Interviewer: The target is the tRNA threonylcarbamoyladenosine biosynthesis protein TsaE, from Gammaproteobacteria.

Target sequence: MTQFVTLLEDEAATVALGKQMAGAMTPPLTVYLNGDLGAGKTTFSRGVIQHLGHQGAVKSPTYALVESYEIKGIDVFHFDLYRVADPEELEFMGIRDYFTPNSICLVEWPENGCGLIAEADLQIYISYKGEQRQISIEATTELGQKLVSKLK

Starting antibody Fv: VH: QVQLVQSGAEVKKPGASVKVSCKASGYTDTKGPFNWVRQATGQGLEWMGWMYPDSGETGYAQKFQGRVTMTRNTSISTAYMELSSLRSEDTAVYYCARIFSIKKKKKKIRELVWGQGTTVTVSS VL: QSVLTQPPSVSAAPGQKVTISCSGSSSNIGSNFVYWYQQLPGTAPKLLIYSNNKRQSGIPDRFSGSKSGTSATLGITGLQTGDEADYYCGTVDSSLDNEKVFGGGTKLTVL

Structure prediction before any mutation:
Amino acid sequence: MTQFVTLLEDEAATVALGKQMAGAMTPPLTVYLNGDLGAGKTTFSRGVIQHLGHQGAVKSPTYALVESYEIKGIDVFHFDLYRVADPEELEFMGIRDYFTPNSICLVEWPENGCGLIAEADLQIYISYKGEQRQISIEATTELGQKLVSKLK
Amino acid sequence: QVQLVQSGAEVKKPGASVKVSCKASGYTDTKGPFNWVRQATGQGLEWMGWMYPDSGETGYAQKFQGRVTMTRNTSISTAYMELSSLRSEDTAVYYCARIFSIKKKKKKIRELVWGQGTTVTVSS
Amino acid sequence: QSVLTQPPSVSAAPGQKVTISCSGSSSNIGSNFVYWYQQLPGTAPKLLIYSNNKRQSGIPDRFSGSKSGTSATLGITGLQTGDEADYYCGTVDSSLDNEKVFGGGTKLTVL
């Protein structure tokens, strides 16, 4: 039972947690990001991607379904599956090909993955707590457990 | 070269069942679902459902819920669609279709491949 | 009664261009990706366009797709006699628990 739960006061706290986690991330890694629209999934992802070394904006790839970042020889793939209703779209994009030994995959709206995406190492849940957010990070693999242990 | 080869034409009486097979042949690296689509003479296409061969998970169009069963036999790379309680309106050509990952010149190409169709005639 | 509405027929001369429309609603075309299929007489359908505007491998670039609001359009330029076929649009309808729906089809005649 490897889990980390904390309150995030504001957007800056969400980014900071993403940065903290990114410091321990190595491929292969699959991260599921769960939460309602505006909960902070993309904000967290921005923290991760920027800390790994990306210089620039990070936007949710809602229409493109995936945004690719090559950072220091590692592939980072940021998915937004919000609009996916037809699993044939995932097949045509070749979604399984993104989950490689050299990739870190951040998946928003993973419930729309239709059994075609890799299983998570980390399940992240972001929910509203008034003006703040609550984040729960659950490890679902040994690799995920190592990451969660470093947060404590 | 990837093909979907369907079973031959069938003639059935109202109230009977029909089971159409769809065999995948040729090498492919794919995990996607089989789709079943039918077309009555002179009419348009009608989606019946899909079936994922690895898990056996299915999703059926509401119109056919309770009358259609989609299954597979993975050892012979074959999908099946069974339609029960047949009526004259079920007279149609039945197609299977699946997206395949096909290697061409060092690239993976994804194509929707269709079976040749199976004519099912329901008459008294 | 098709969920998606297409004209029953269109025609044009060889070398010309034609467009085929597909009208739907916010629960299908408005929210979901559109597909286009060609069916030559006596054959299985063949996918032309997926993801609104992307051609399947092997489809010539004189076939194009687009989507605006709750409507989609298939464009065919440089018409050839071999393009004479039935054309269907398809998409997922979220109000029908994501089942796939097709237009009624459009017969293209090349005169």
């Amino acid at each position: 039972m490897t889990q980390f739960v904390t309150l995030l006061e504001d957007e800056a706290a969400t980014v900071a947690l993403g940065k903290q986690m990114a410091g321990a991330m190595t491929p292969p890694l699959t991260v599921y990001l769960n939460g309602d629209l505006g909960a902070g999934k993309t904000t967290f992802s921005r923290g991760v991607i920027q800390h790994l070394g990306h210089q620039g904006a990070v936007k949710s790839p809602t229409y493109a379904l995936v945004e690719s970042y090559e950072i220091k020889g590692i592939d980072v793939f940021h998915f937004d599956l919000y609009r996916v209703a037809d699993p044939e779209e995932l097949e045509f994009m070749g979604i399984r090909d993104y989950f490689t030994p050299n990739s870190i995959c951040l998946v928003e709206w993973p419930e729309n993955g239709c059994g075609l995406i890799a299983e998570a190492d980390l399940q992240i849940y972001i929910s509203y707590k008034g003006e703040q957010r609550q984040i729960s990070i659950e490890a679902t693999t040994e690799l995920g457990q190592k990451l969660v242990s470093k947060l404590k | 070269q990837v093909q979907l080869v369907q079973s031959g034409a069938e003639v059935k009486k109202p109230g009977a069942s029909v089971k159409v097979s769809c065999k995948a042949s040729g090498y492919t690296d794919t995990k996607g679902p089989f789709n079943w689509v039918r077309q009555a003479t002179g009419q348009g296409l009608e989606w019946m459902g899909w079936m994922y061969p690895d898990s056996g998970e299915t999703g059926y169009a509401q119109k056919f819920q309770g009358r259609v069963t989609m299954t597979r036999n993975t050892s012979i790379s074959t999908a099946y669609m069974e339609l029960s309680s047949l009526r004259s309106e079920d007279t149609a050509v039945y197609y299977c279709a699946r997206i395949f990952s096909i290697k061409k010149k060092k690239k993976k190409i994804r194509e929707l491949v269709w079976g040749q169709g199976t004519t099912v005639t329901v008459s008294s | 009664q098709s969920v998606l509405t297409q004209p029953p027929s269109v025609s044009a001369a060889p070398g010309q261009k034609v467009t085929i429309s597909c009208s739907g609603s916010s629960s299908n075309i408005g929210s979901n990706f559109v597909y286009w299929y060609q069916q030559l007489p006596g054959t299985a359908p063949k996918l032309l366009i997926y993801s609104n505007n992307k051609r399947q491998s092997g489809i010539p670039d004189r076939f194009s797709g687009s989507k605006s609001g709750t409507s989609a359009t298939l464009g065919i330029t440089g018409l050839q006699t071999g393009d004479e076929a039935d054309y269907y649009c398809g998409t997922v309808d979220s109000s029908l628990d994501n089942e796939k729906v097709f237009g009624g089809g459009t017969k293209l005649t090349v005169l």

Every structure and every effect on binding here is a model's prediction, with nothing measured in an assay.

The first trial puts leucine in place of VH Pro33, numbering sequentially along each chain. This CDR-H1 proline has no consistent contact with TsaE. What happens?

Designer: Predicted binding is essentially unchanged, so the starting antibody remains the working design. Leucine rests against target Pro87, and its backbone hydrogen-bonds to target Glu91, while VL Asn98 meets target Ala85. However, VH Gly32 loses its own backbone bond to that glutamate, which may offset the additions.

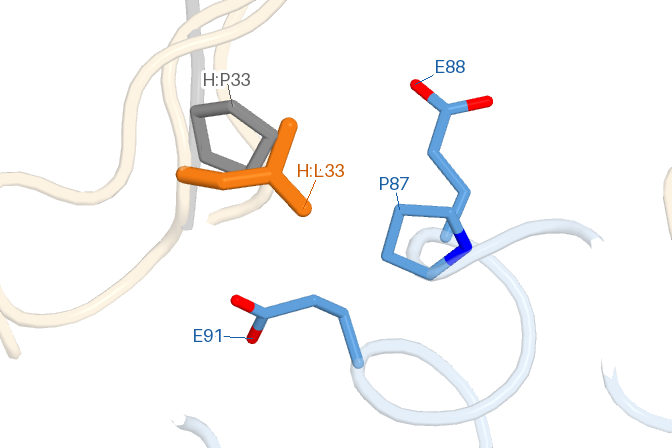
Leucine (orange, new) in place of VH Pro33 (gray, old), with target Pro87, Glu88 and Glu91 in blue. Here and below, any dashes link polar atoms that lie close in one sampled model; the text counts only contacts that most of the models share.

Interviewer: What about proline in place of VH Arg110? This CDR-H3 arginine lies against target Phe92 and Gly94 and forms a salt bridge with target Asp97.

Designer: That is a large predicted loss, and the antibody can no longer be placed reliably. Proline cannot pair with an acid and restricts the backbone, and either could contribute.

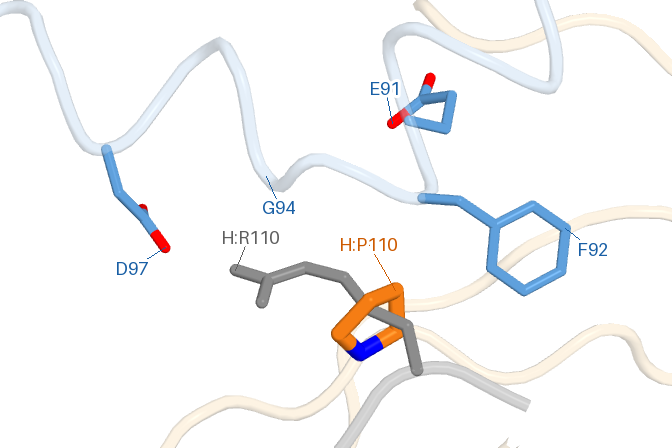
Proline in place of VH Arg110, with target Phe92, Gly94 and Asp97.

Interviewer: And glutamate in place of VH Lys31, which leans on target Arg96 from CDR-H1?

Designer: It is expected to hurt badly, and no dependable pose emerges. Despite that arginine, this part of TsaE is mostly acidic, so reversing the charge may bring repulsion.

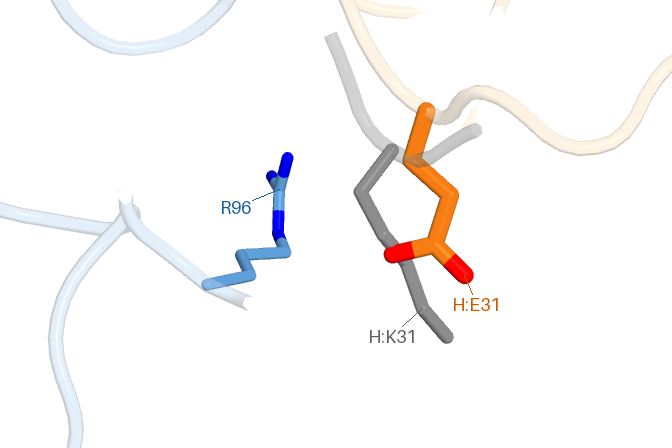
Glutamate in place of VH Lys31, with target Arg96.

Interviewer: In CDR-L2, VL Ser51 hydrogen-bonds to target Glu89. How does aspartate fare in its place?

Designer: The predicted loss is large, and the binding arrangement becomes uncertain. Aspartate probably turns a hydrogen bond into an encounter between two negative charges.

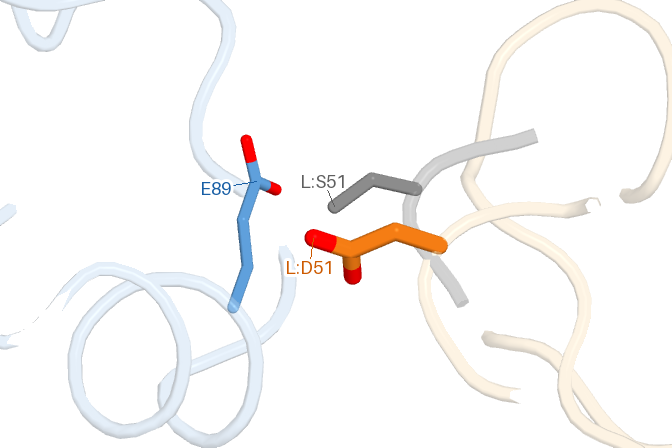
Aspartate in place of VL Ser51, with target Glu89.

Interviewer: Next, leucine in place of VH Pro33 comes with serine in place of VL Phe33. The proline has no regular partner, while the CDR-L1 phenylalanine rests on target Glu89. What follows?

Designer: The pair is expected to help, and both mutations enter the working design. Leucine contacts target Pro87 and Glu91, again taking over the backbone bond from VH Gly32. Serine hydrogen-bonds to target Glu89, which loses its bond to VL Ser51. VL Tyr35 shifts its bond to that glutamate's backbone and settles against target Asp86, and VL Asn98 reaches target Ala85. Since leucine alone makes little difference, the serine seems to matter, either independently or in combination with it.

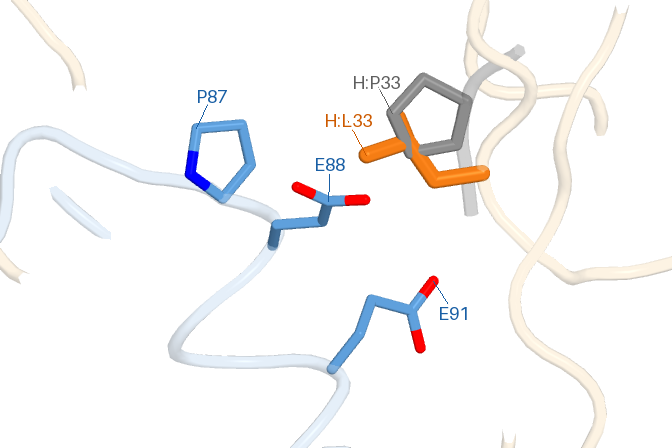
Leucine in place of VH Pro33, with target Pro87, Glu88 and Glu91.

Interviewer: VH Tyr52, in CDR-H2, now sits against target Gly115 and Leu116. What does leucine do in its place?

Designer: It brings a predicted gain and is carried forward. Leucine touches the same residues, so the contacts alone don't explain this. A smaller, nonpolar side chain may simply fit that patch better.

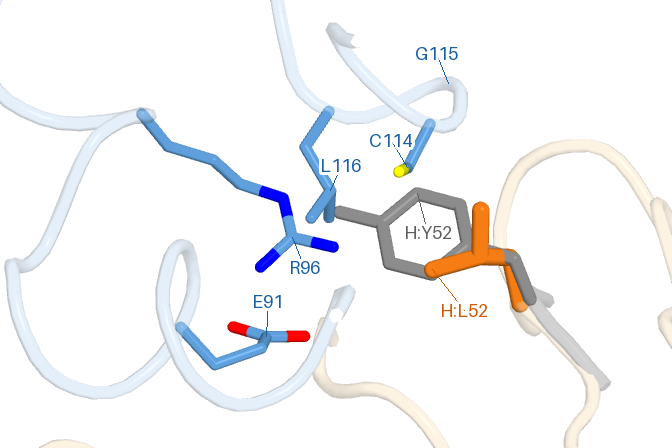
Leucine in place of VH Tyr52, with target Cys114, Gly115 and Leu116.

Interviewer: How about isoleucine in place of VH Gly32, which only grazes target Glu91 and Arg96?

Designer: This is expected to hurt, so glycine stays. Isoleucine does press against target Glu91, but its branched bulk may strain CDR-H1. An added contact need not be an improvement.

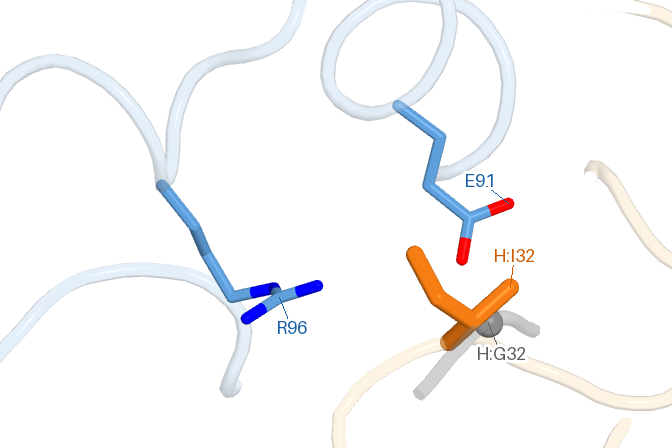
Isoleucine in place of VH Gly32, with target Glu91 and Arg96.

Interviewer: VL Tyr35, in CDR-L1, hydrogen-bonds to target Asp86 and nestles against target Asp86, Glu88 and Phe92. What if histidine takes its place?

Designer: The result is a predicted loss. Histidine only brushes target Asp86, although VL Lys100 gains a salt bridge to that residue. The shorter side chain probably cannot span all of tyrosine's partners.

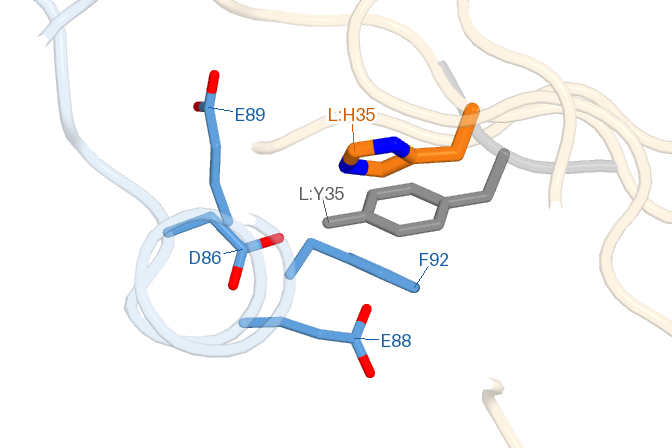
Histidine in place of VL Tyr35, with target Asp86, Glu88 and Phe92.

Interviewer: Another trial combines valine in place of VH Ser55 with tyrosine in place of VL Ser33. The first serine, in CDR-H2, has no lasting contact, and the second now just skims target Glu89. How do they fare?

Designer: Together they are expected to hurt, and neither is kept. Valine grazes target Gly115 and tyrosine lies on target Glu89. Meanwhile VL Tyr35 loses its packing against target Asp86, and VL Val92 leaves target Ala85. Restoring a ring at VL position 33 may disturb its neighbours, but the two mutations' effects cannot be separated.

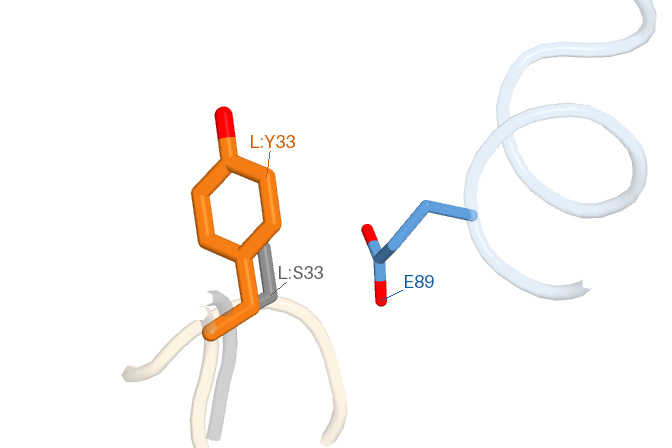
Tyrosine in place of VL Ser33, with target Glu89.

Interviewer: Proline in place of VH Arg110 comes up again, now in the updated working design. The arginine still contacts target Phe92 and Gly94 and pairs with target Asp97. What happens here?

Designer: It is a predicted loss again, though less severe. Proline keeps only target Phe92, and the same VL Tyr35 and VL Val92 contacts disappear as in the previous trial. A new salt bridge from VH Asp54 to target Arg96 apparently cannot make up for the arginine.

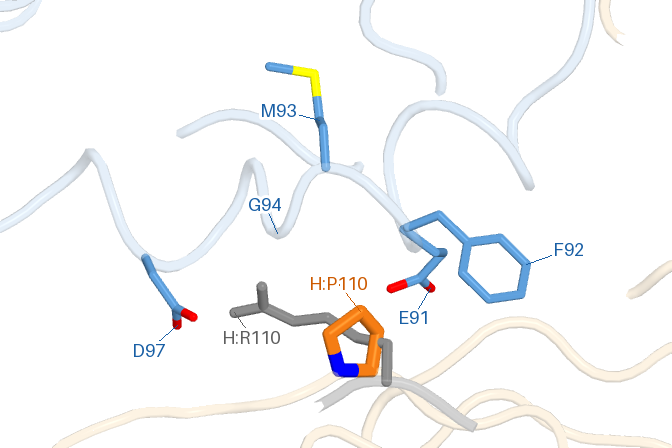
Proline in place of VH Arg110, with target Phe92, Met93, Gly94 and Asp97.

Interviewer: What of tyrosine in place of VH Asn35, the CDR-H1 residue that hydrogen-bonds to target Glu88?

Designer: It is expected to hurt a great deal. The antibody adopts a different pose, with tyrosine against target Phe92 and that hydrogen bond gone. The ring is probably too big for the asparagine's space.

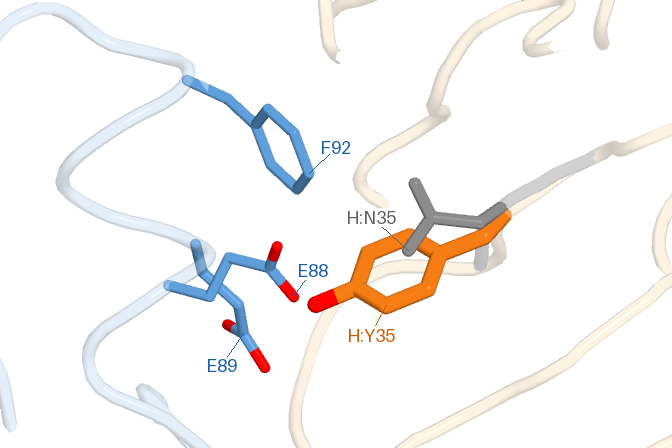
Tyrosine in place of VH Asn35, with the old binder overlaid on the new pose beside target Glu88, Glu89 and Phe92.

Interviewer: In CDR-H3, histidine in place of VH Ile99 accompanies arginine in place of VH Lys108. The isoleucine touches target Glu88, Glu91 and Phe92, while the lysine lies against target Asp97 and forms a salt bridge with it. What is the outcome?

Designer: A large predicted loss, with no trustworthy pose to inspect. Polar histidine may spoil the packing, or arginine may fit poorly despite keeping the charge. Neither is tried alone.

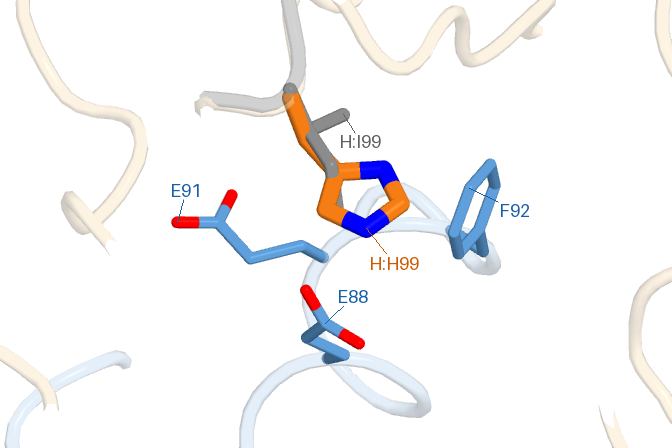
Histidine in place of VH Ile99, with the variant overlaid on the earlier pose beside target Glu88, Glu91 and Phe92.

Interviewer: And glutamine in place of VH Glu57, a CDR-H2 residue in faint contact with target Gly115?

Designer: Predicted binding stays about level, so the working design keeps glutamate. Glutamine brushes target Cys114 and Gly115, and VH Asp54 gains a salt bridge with target Arg96. The position may be too peripheral for its charge to matter much.

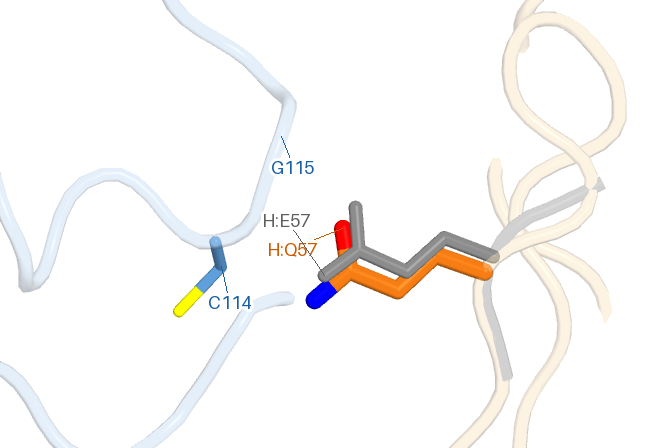
Glutamine in place of VH Glu57, with target Cys114 and Gly115.

Interviewer: VH Leu33 rests on target Pro87 and Glu91, and its backbone bonds to the latter. What does threonine do in its place?

Designer: It gives a predicted loss. Threonine keeps the contacts with target Glu91 and even adds a hydrogen bond, but gives up target Pro87. Nonpolar packing there seems worth more than the extra bond, at least in this working design.

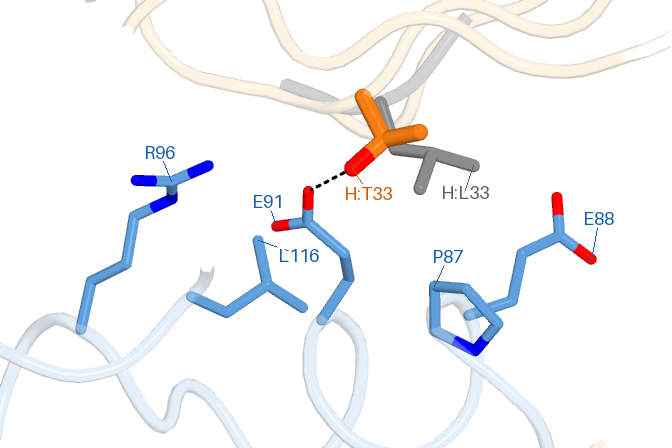
Threonine in place of VH Leu33, with target Pro87, Glu88 and Glu91.

Interviewer: Which design comes out best overall?

Designer: The one with leucine in place of VH Pro33, leucine in place of VH Tyr52 and serine in place of VL Phe33. Its predicted gain over the start is large, and its interface is modelled with moderate confidence.

Final design: VH: QVQLVQSGAEVKKPGASVKVSCKASGYTDTKGLFNWVRQATGQGLEWMGWMLPDSGETGYAQKFQGRVTMTRNTSISTAYMELSSLRSEDTAVYYCARIFSIKKKKKKIRELVWGQGTTVTVSS VL: QSVLTQPPSVSAAPGQKVTISCSGSSSNIGSNSVYWYQQLPGTAPKLLIYSNNKRQSGIPDRFSGSKSGTSATLGITGLQTGDEADYYCGTVDSSLDNEKVFGGGTKLTVL

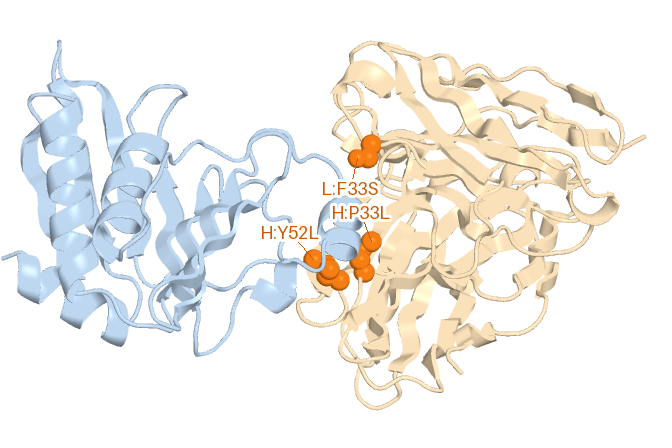
The final complex, with TsaE in pale blue, the antibody in pale orange and the mutated side chains as orange spheres.

Interviewer: So what does this target want from a binder?

Designer: The predictions favor positive charges and hydrogen-bond donors facing its acids. VH Lys108 and VH Arg110 pair with target Asp97, VL Lys100 and the compact VH Asn35 engage target Glu88, and VL Tyr35 reaches target Asp86.

They also favor well-fitted nonpolar packing. VH Ile99, VL Tyr35, VL Leu47 and VL Tyr50 gather around target Phe92. VH Leu33 and VH Trp50 cover target Pro87, and VH Leu52 meets target Gly115 and Leu116. Alongside VH Leu33, whose backbone bonds to target Glu91, a small polar serine is preferred to phenylalanine at VL position 33.

They argue against new acids at VH position 31 or VL position 51, bulk at VH positions 32 and 35, proline at VH position 110, and histidine at VL position 35.